The target was a DUF6036 domain-containing protein from Verrucomicrobiota.

Target sequence: MTNAERILETLDNRLDHEVSLVVYGRAAIALGFENPPEAVTKTLDVDAVIPLSESARFRADLNFWDAQEGTNRELQKEGLYITHLFEADQVFLRRDWEQYLVSITRPSTRWLKLFRPATLDLILTKMMRGDDPQDMADIAFMVRHDQTTAERIENAFVEAVIPDLVELRDAFERAKPRVREIVRQGGAEQ

Starting binder sequence: MKEEKIKKILEFLEKSKEKGDPNFELVLVWAIQFIGSDSEDPEEKEIYNEFQELYYEIKREERRKK

Folding the sequences together gives this model.
Amino acid sequence: MTNAERILETLDNRLDHEVSLVVYGRAAIALGFENPPEAVTKTLDVDAVIPLSESARFRADLNFWDAQEGTNRELQKEGLYITHLFEADQVFLRRDWEQYLVSITRPSTRWLKLFRPATLDLILTKMMRGDDPQDMADIAFMVRHDQTTAERIENAFVEAVIPDLVELRDAFERAKPRVREIVRQGGAEQ
Amino acid sequence: MKEEKIKKILEFLEKSKEKGDPNFELVLVWAIQFIGSDSEDPEEKEIYNEFQELYYEIKREERRKK
């Protein structure tokens, strides 16, 4: 059982109603892709993003936030946790990203319905630190796995919604040439 | 380098909080991402946890106002 599975099962056990959760970060790679190498799936946490259409529902869902806090409290001595849940307008995603969500089918859960962003959107989320080597390695795996084409990645760059902060715009611009090279090389390992 | 950038982030966040900057939350999001949960530096991990706790506190307060 992966760390991500243990975290999500612990959260699920503390819920009392259905919650749709969009997982991103390395947990999304570990659970939402076939045969990911250990180097891109190693994580102690689960990241999630809240679609803008769900913001009011999540804000009002006190049981969910109690469950999230209880999960972190329960797993503290193991060093496992659910990180912050950012709003969708705080991360790099395509304009219509919600239409392309991918279901995650493990772990088996009673209340959680698990999704990840489409691969193109996950690539965008990995550009938020610019050309960070670990993020570029994660992108290379995703490009290799899905055989991402130059045409599709360029369209994703055009459709990307970058939060209004100079540092984030700069990170996006720094990452683009590295991501283009990764795609040109078919995600080949460096 | 990264330590110098973290210091500038802390200064910016303190200045933004004092001014009531509408972008304060977004700057905090950027700072959390910049340090990253995958840092191996104990000092960076502590700062990351402080930023994460601040973000949770902000969101918790927003929930109470609604």

All structures and binding effects described here came from computation, not measurement.

The first mutant, E25N/S37P/R63Q, was predicted to be strongly detrimental relative to the starting design, which remained the baseline. In binder helix 2, the shorter N25 lost the hydrogen bond to target Q90. In the following loop, proline lacked the hydroxyl of S37 and lost the bond to target D45. In helix 3, Q63 kept target W65 but exchanged R59 for L62. Binder D38 also lost its salt bridge to target R129. Any of these changes could have contributed.

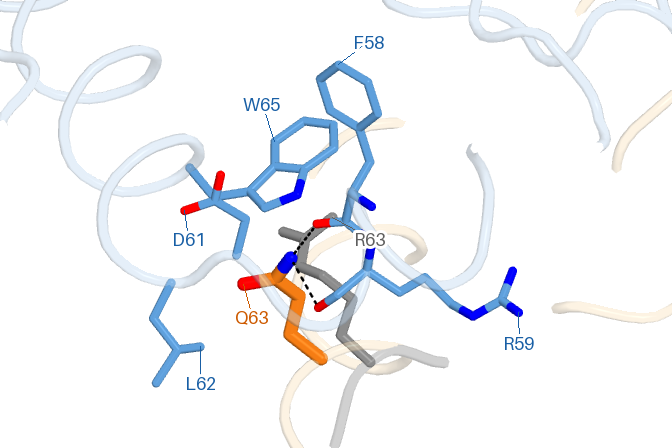
R63Q near target R59, L62 and W65, with the old side chain in gray, the new one in orange and target residues in blue. These views use one predicted model apiece and draw its polar contacts as dashes; a bond that most other predictions lack is treated as absent in the text.

With E25D, F34L and R63T in place, predicted binding fell, and the baseline was kept. D25 retained the charge but lost the bond to target Q90, suggesting that glutamate's length mattered. L34 in helix 2, like phenylalanine, only grazed target R129. T63 added a backbone hydrogen bond to target R59, but binder Q33 and Y56 lost theirs to target Y24 and Q68, respectively.

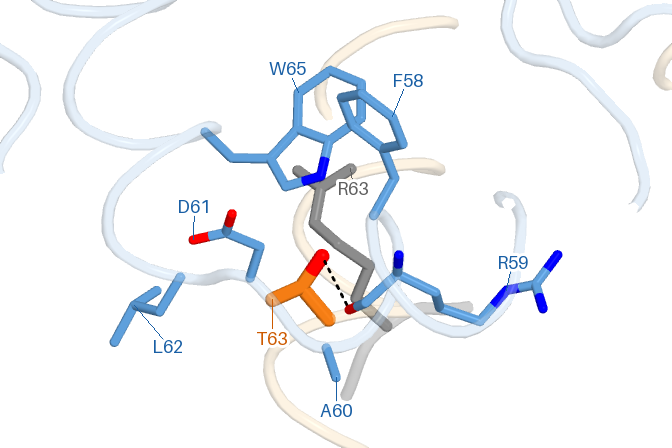
R63T beside target R59, L62 and W65.

The N23L/Q33K/R60Y mutant was expected to bind less tightly than the baseline and was dropped. Loop residue 23 remained marginal to target D164. In helix 2, K33 still lay against target F86 and M128 but lost the bond to Y24. In helix 3, Y60 traded a salt bridge with target E69 for contact with W65. The lost polar pairings plausibly outweighed the added packing.

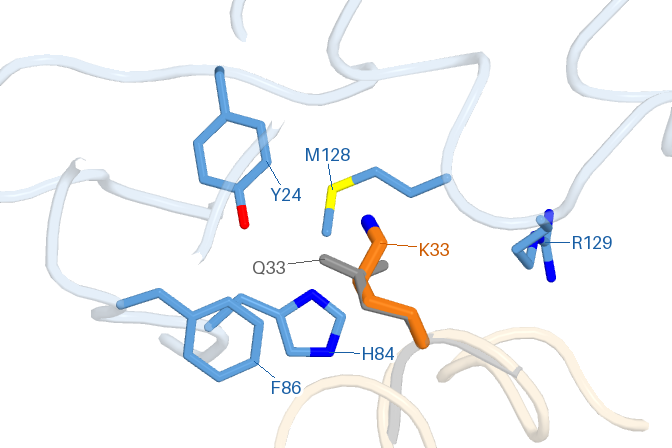
Q33K among target Y24, F86 and M128.

Q33D/F34L/S37L was scored as detrimental in the prediction and was not retained. The short, charged D33 gave up target Y24 and F86 and scarcely reached M128, a partly nonpolar site likely to suit it poorly. L34 stayed peripheral, while L37 replaced the hydrogen bond to target D45 with packing against D45 and Y81. The salt bridge from binder D38 also disappeared.

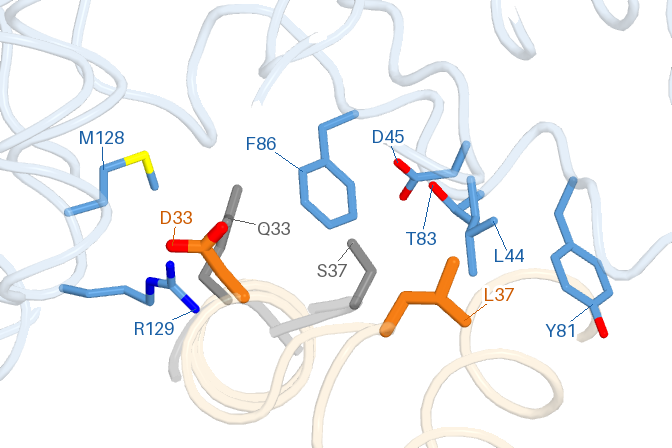
Q33D and S37L with target D45, Y81, F86, M128 and R129.

With L26Q, E62D and R63M, modelled binding dropped sharply, leaving the baseline unchanged. In helix 2, L26 had rested against target Q90, P163, L165 and L168. Glutamine bonded to the Q90 backbone but lost L168, and placing an amide in this largely hydrophobic patch may have been costly. In helix 3, D62 gained contact with target R59 and M63 added target L62, so their contacts offered little explanation.

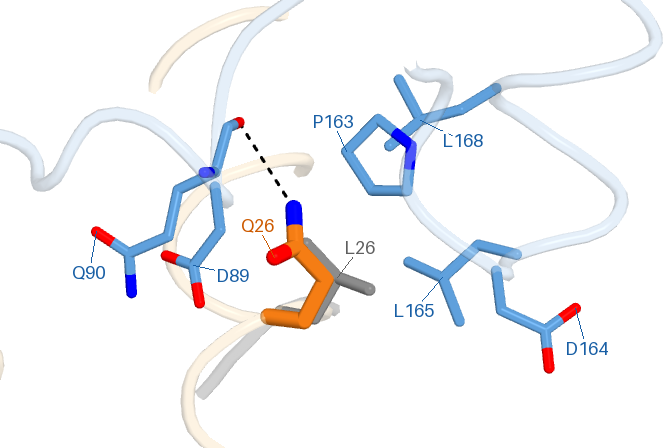
L26Q beside target Q90, P163, L165 and L168.

The N23K/Y56F/K66Q mutant was expected to bind more tightly and became the baseline. Where N23 had hardly reached target D164, K23 formed a salt bridge and a backbone hydrogen bond. In helix 3, F56 kept contact with target T83 and H84 while giving up tyrosine's hydrogen bonds to Q68 and the I82–H84 backbone. At the binder's C-terminus, Q66 removed a positive charge near target R59. Better charge complementarity was a plausible cause, although no mutation was tested separately.

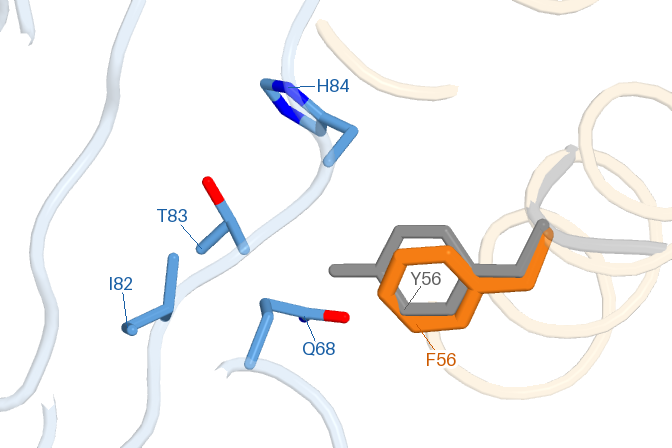
Y56F with target Q68, I82, T83 and H84.

I32F was computed to be strongly detrimental and was discarded. Both side chains met target F86 from helix 2, but in the mutant, binder Q33 lost F86, L26 lost target L168 and D38 lost its salt bridge. The larger ring probably disturbed the seating of the helix, a cost that a new salt bridge from binder R63 to target E69 did not offset.

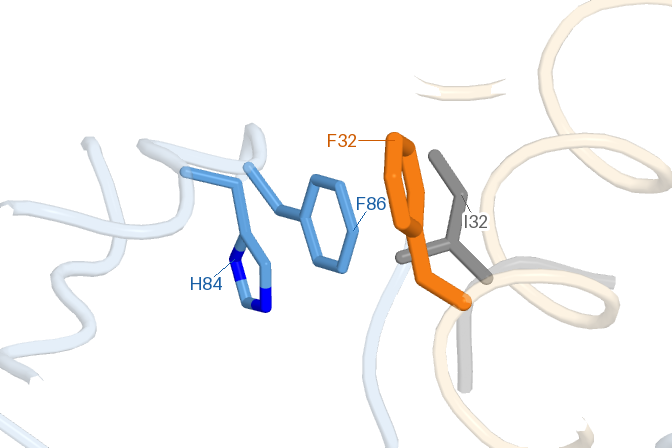
I32F next to target H84 and F86.

With L26I, I35V and Y48G, predicted binding stayed about level, and the baseline stood. I26 preserved leucine's contacts except for target D164, consistent with the patch accepting a similar aliphatic side chain. Binder I35, in a loop, and Y48, in helix 3, had made only glancing contacts, which the smaller replacements gave up at little apparent cost.

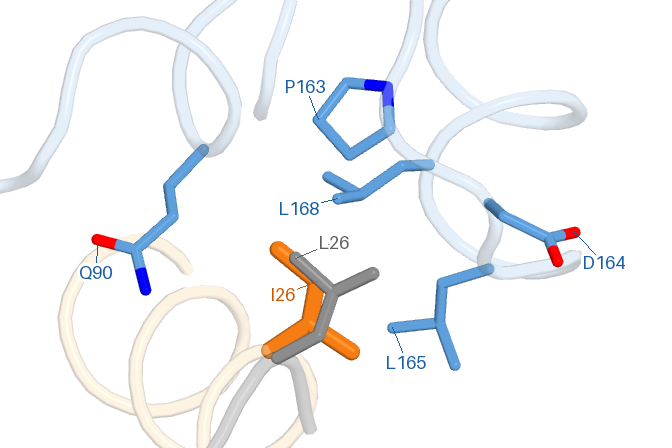
L26I against target Q90, P163, D164, L165 and L168.

Taken alone, S37H was expected to bind about as tightly as the baseline and was not adopted. Histidine leaned against target D45 instead of hydrogen bonding to it, and binder D38 lost its salt bridge, while binder F12 and F56 gained target E167 and Q68, respectively. Either these changes balanced out or the loop's polar contacts contributed little.

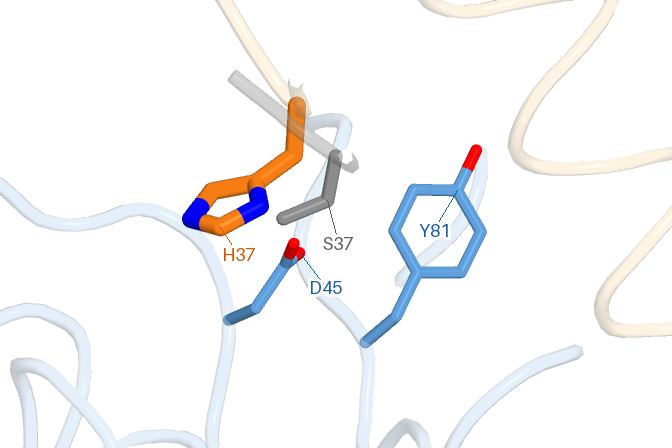
S37H near target D45 and Y81.

The prediction for L26Y/Y48I/K59R was strongly detrimental, and the mutant was set aside. No reliable binding arrangement emerged, so its contacts could not be assessed. Tyrosine may have been too bulky for the patch around target L165, or arginine may have disrupted the salt bridge that K59, in helix 3, had made with target E87.

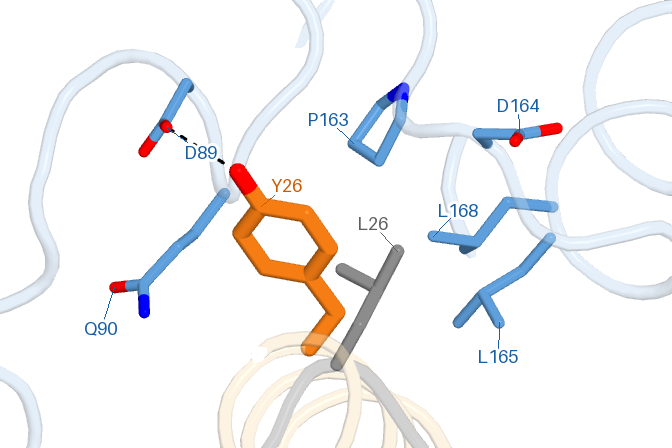
L26Y with target Q90, P163, L165 and L168.

With F34H in place, predicted binding rose, and this mutation joined the baseline. Phenylalanine had only brushed target R129, whereas histidine settled against it. A smaller, polar ring may have suited this charged neighbor better than phenylalanine or the earlier leucine. Contacts also formed from binder F12 in helix 1 to target E167, from Y55 to target Q90 and from F56 to target Q68.

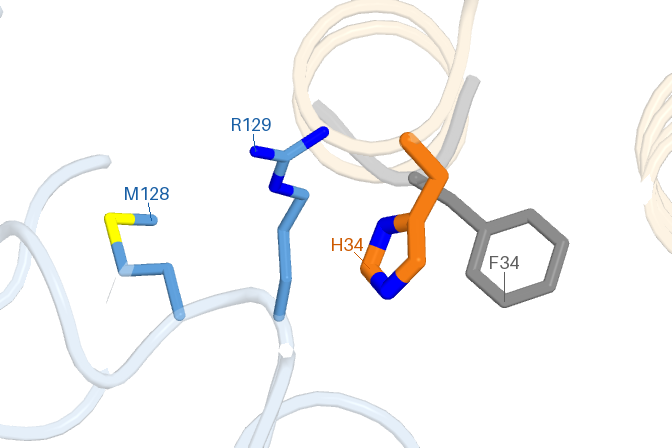
F34H beside target M128 and R129.

On its own, F56K was expected to bind less tightly than this baseline and was not kept. Binder F56 had by then been resting against target Q68 and L85, while lysine touched only H84. Hydrogen bonds from binder Q33 to target Y24 and from binder Y48 to target H84 were also lost. A flexible, charged chain probably filled this site less well than an aromatic ring.

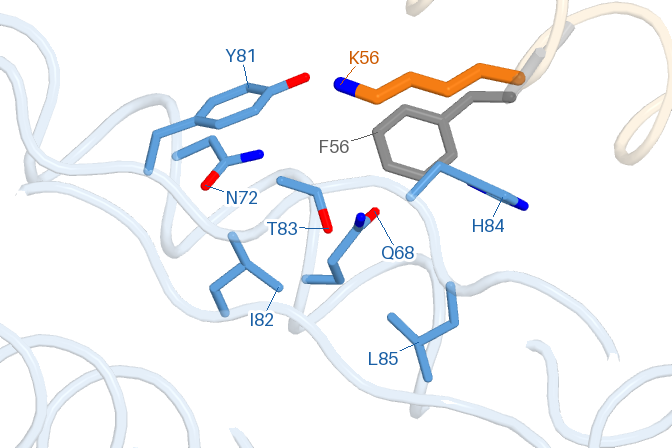
F56K among target Q68, H84 and L85.

R63Y was scored as detrimental in the model and was not carried forward. Tyrosine contacted target R59 and W65 just as arginine had, so local packing did not explain the result. Elsewhere, binder R60 lost its salt bridge to target E69 and L26 lost target L168, suggesting an indirect effect.

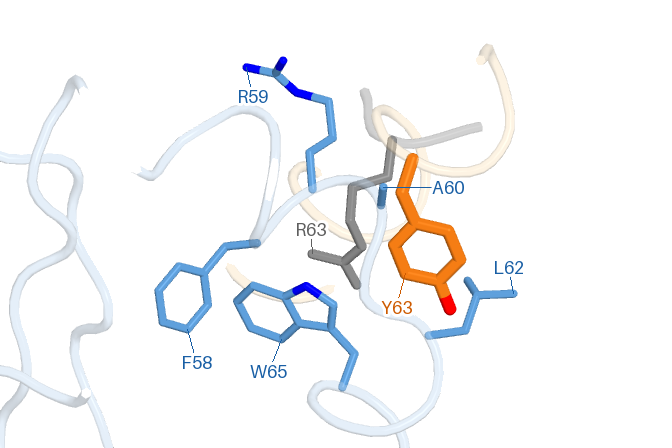
R63Y against target R59 and W65.

With K8R, Y55W and I58L, computed binding declined, and the baseline was retained. Binder positions 8 and 58, in helices 1 and 3, made no lasting target contact before or after. In helix 3, W55 kept target F86 and gained L85 but lost tyrosine's packing and hydrogen bond with Q90, while binder Q33 lost F86. This made Y55W the likeliest cause, though it was not isolated.

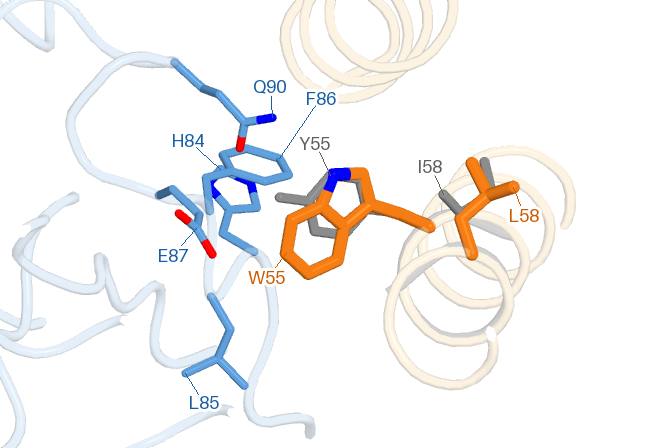
Y55W and I58L with target L85, F86 and Q90.

The L26A/Q52E/Y55L mutant was expected to bind far less tightly than the baseline and was rejected. A26 kept only a faint contact with target L165, and L55 abandoned target F86 and Q90 for H84. In helix 3, E52 preserved glutamine's bond to the target H84 backbone and its contact with T83, but no longer packed against H84. Binder I32, Q33 and H34 also lost contacts, suggesting that shrinking residues 26 and 55 loosened the wider interface.

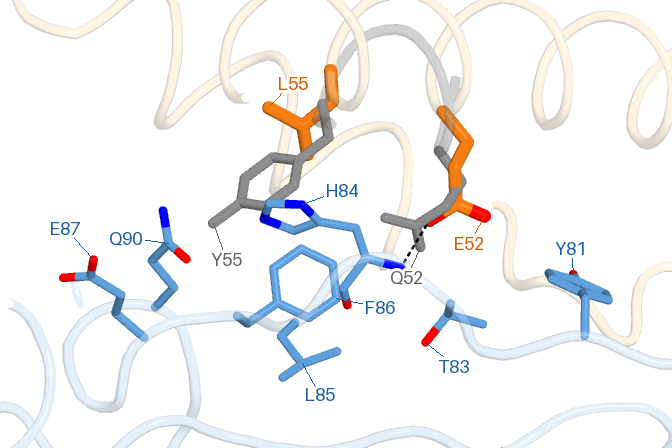
Y55L and Q52E near target T83, H84, F86 and Q90.

The best design carried N23K, F34H, Y56F and K66Q. It had a confidently modelled interface and was predicted to bind far better than the starting design.

Final binder sequence: MKEEKIKKILEFLEKSKEKGDPKFELVLVWAIQHIGSDSEDPEEKEIYNEFQELYFEIKREERRKQ

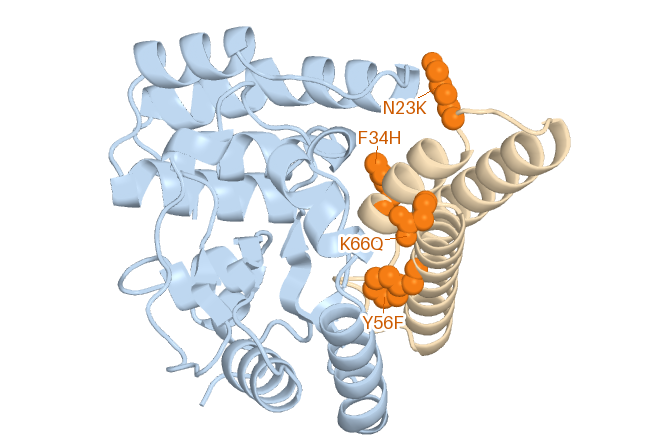
The final complex, with the target in pale blue, the binder in pale orange and side chains that differ from the start as orange spheres.

Overall, the predictions favored an interface carried by binder helices 2 and 3. Leucine or isoleucine at 26, alongside V27 and W30, covered the hydrophobic patch around target L165 and L168. Binder V29, I32, Q33 and Y55 surrounded target F86, with hydrogen bonds from Q33 to target Y24 and from E25 and Y55 to target Q90. An aromatic ring was preferred at binder position 56, and histidine at 34, beside target R129.

At the edges, the favored design paired binder K23, K59 and R60 with target D164, E87 and E69, respectively, kept arginine at 63 and left position 66 neutral near target R59. Binder positions 35, 37 and 48 appeared more tolerant. The predictions argued against extra bulk at 32, lysine at 56 and tyrosine at 63. On the weaker evidence of combined mutations, they also disfavored shortening E25, replacing Q33 or Y55, and placing a small, polar or aromatic residue at 26.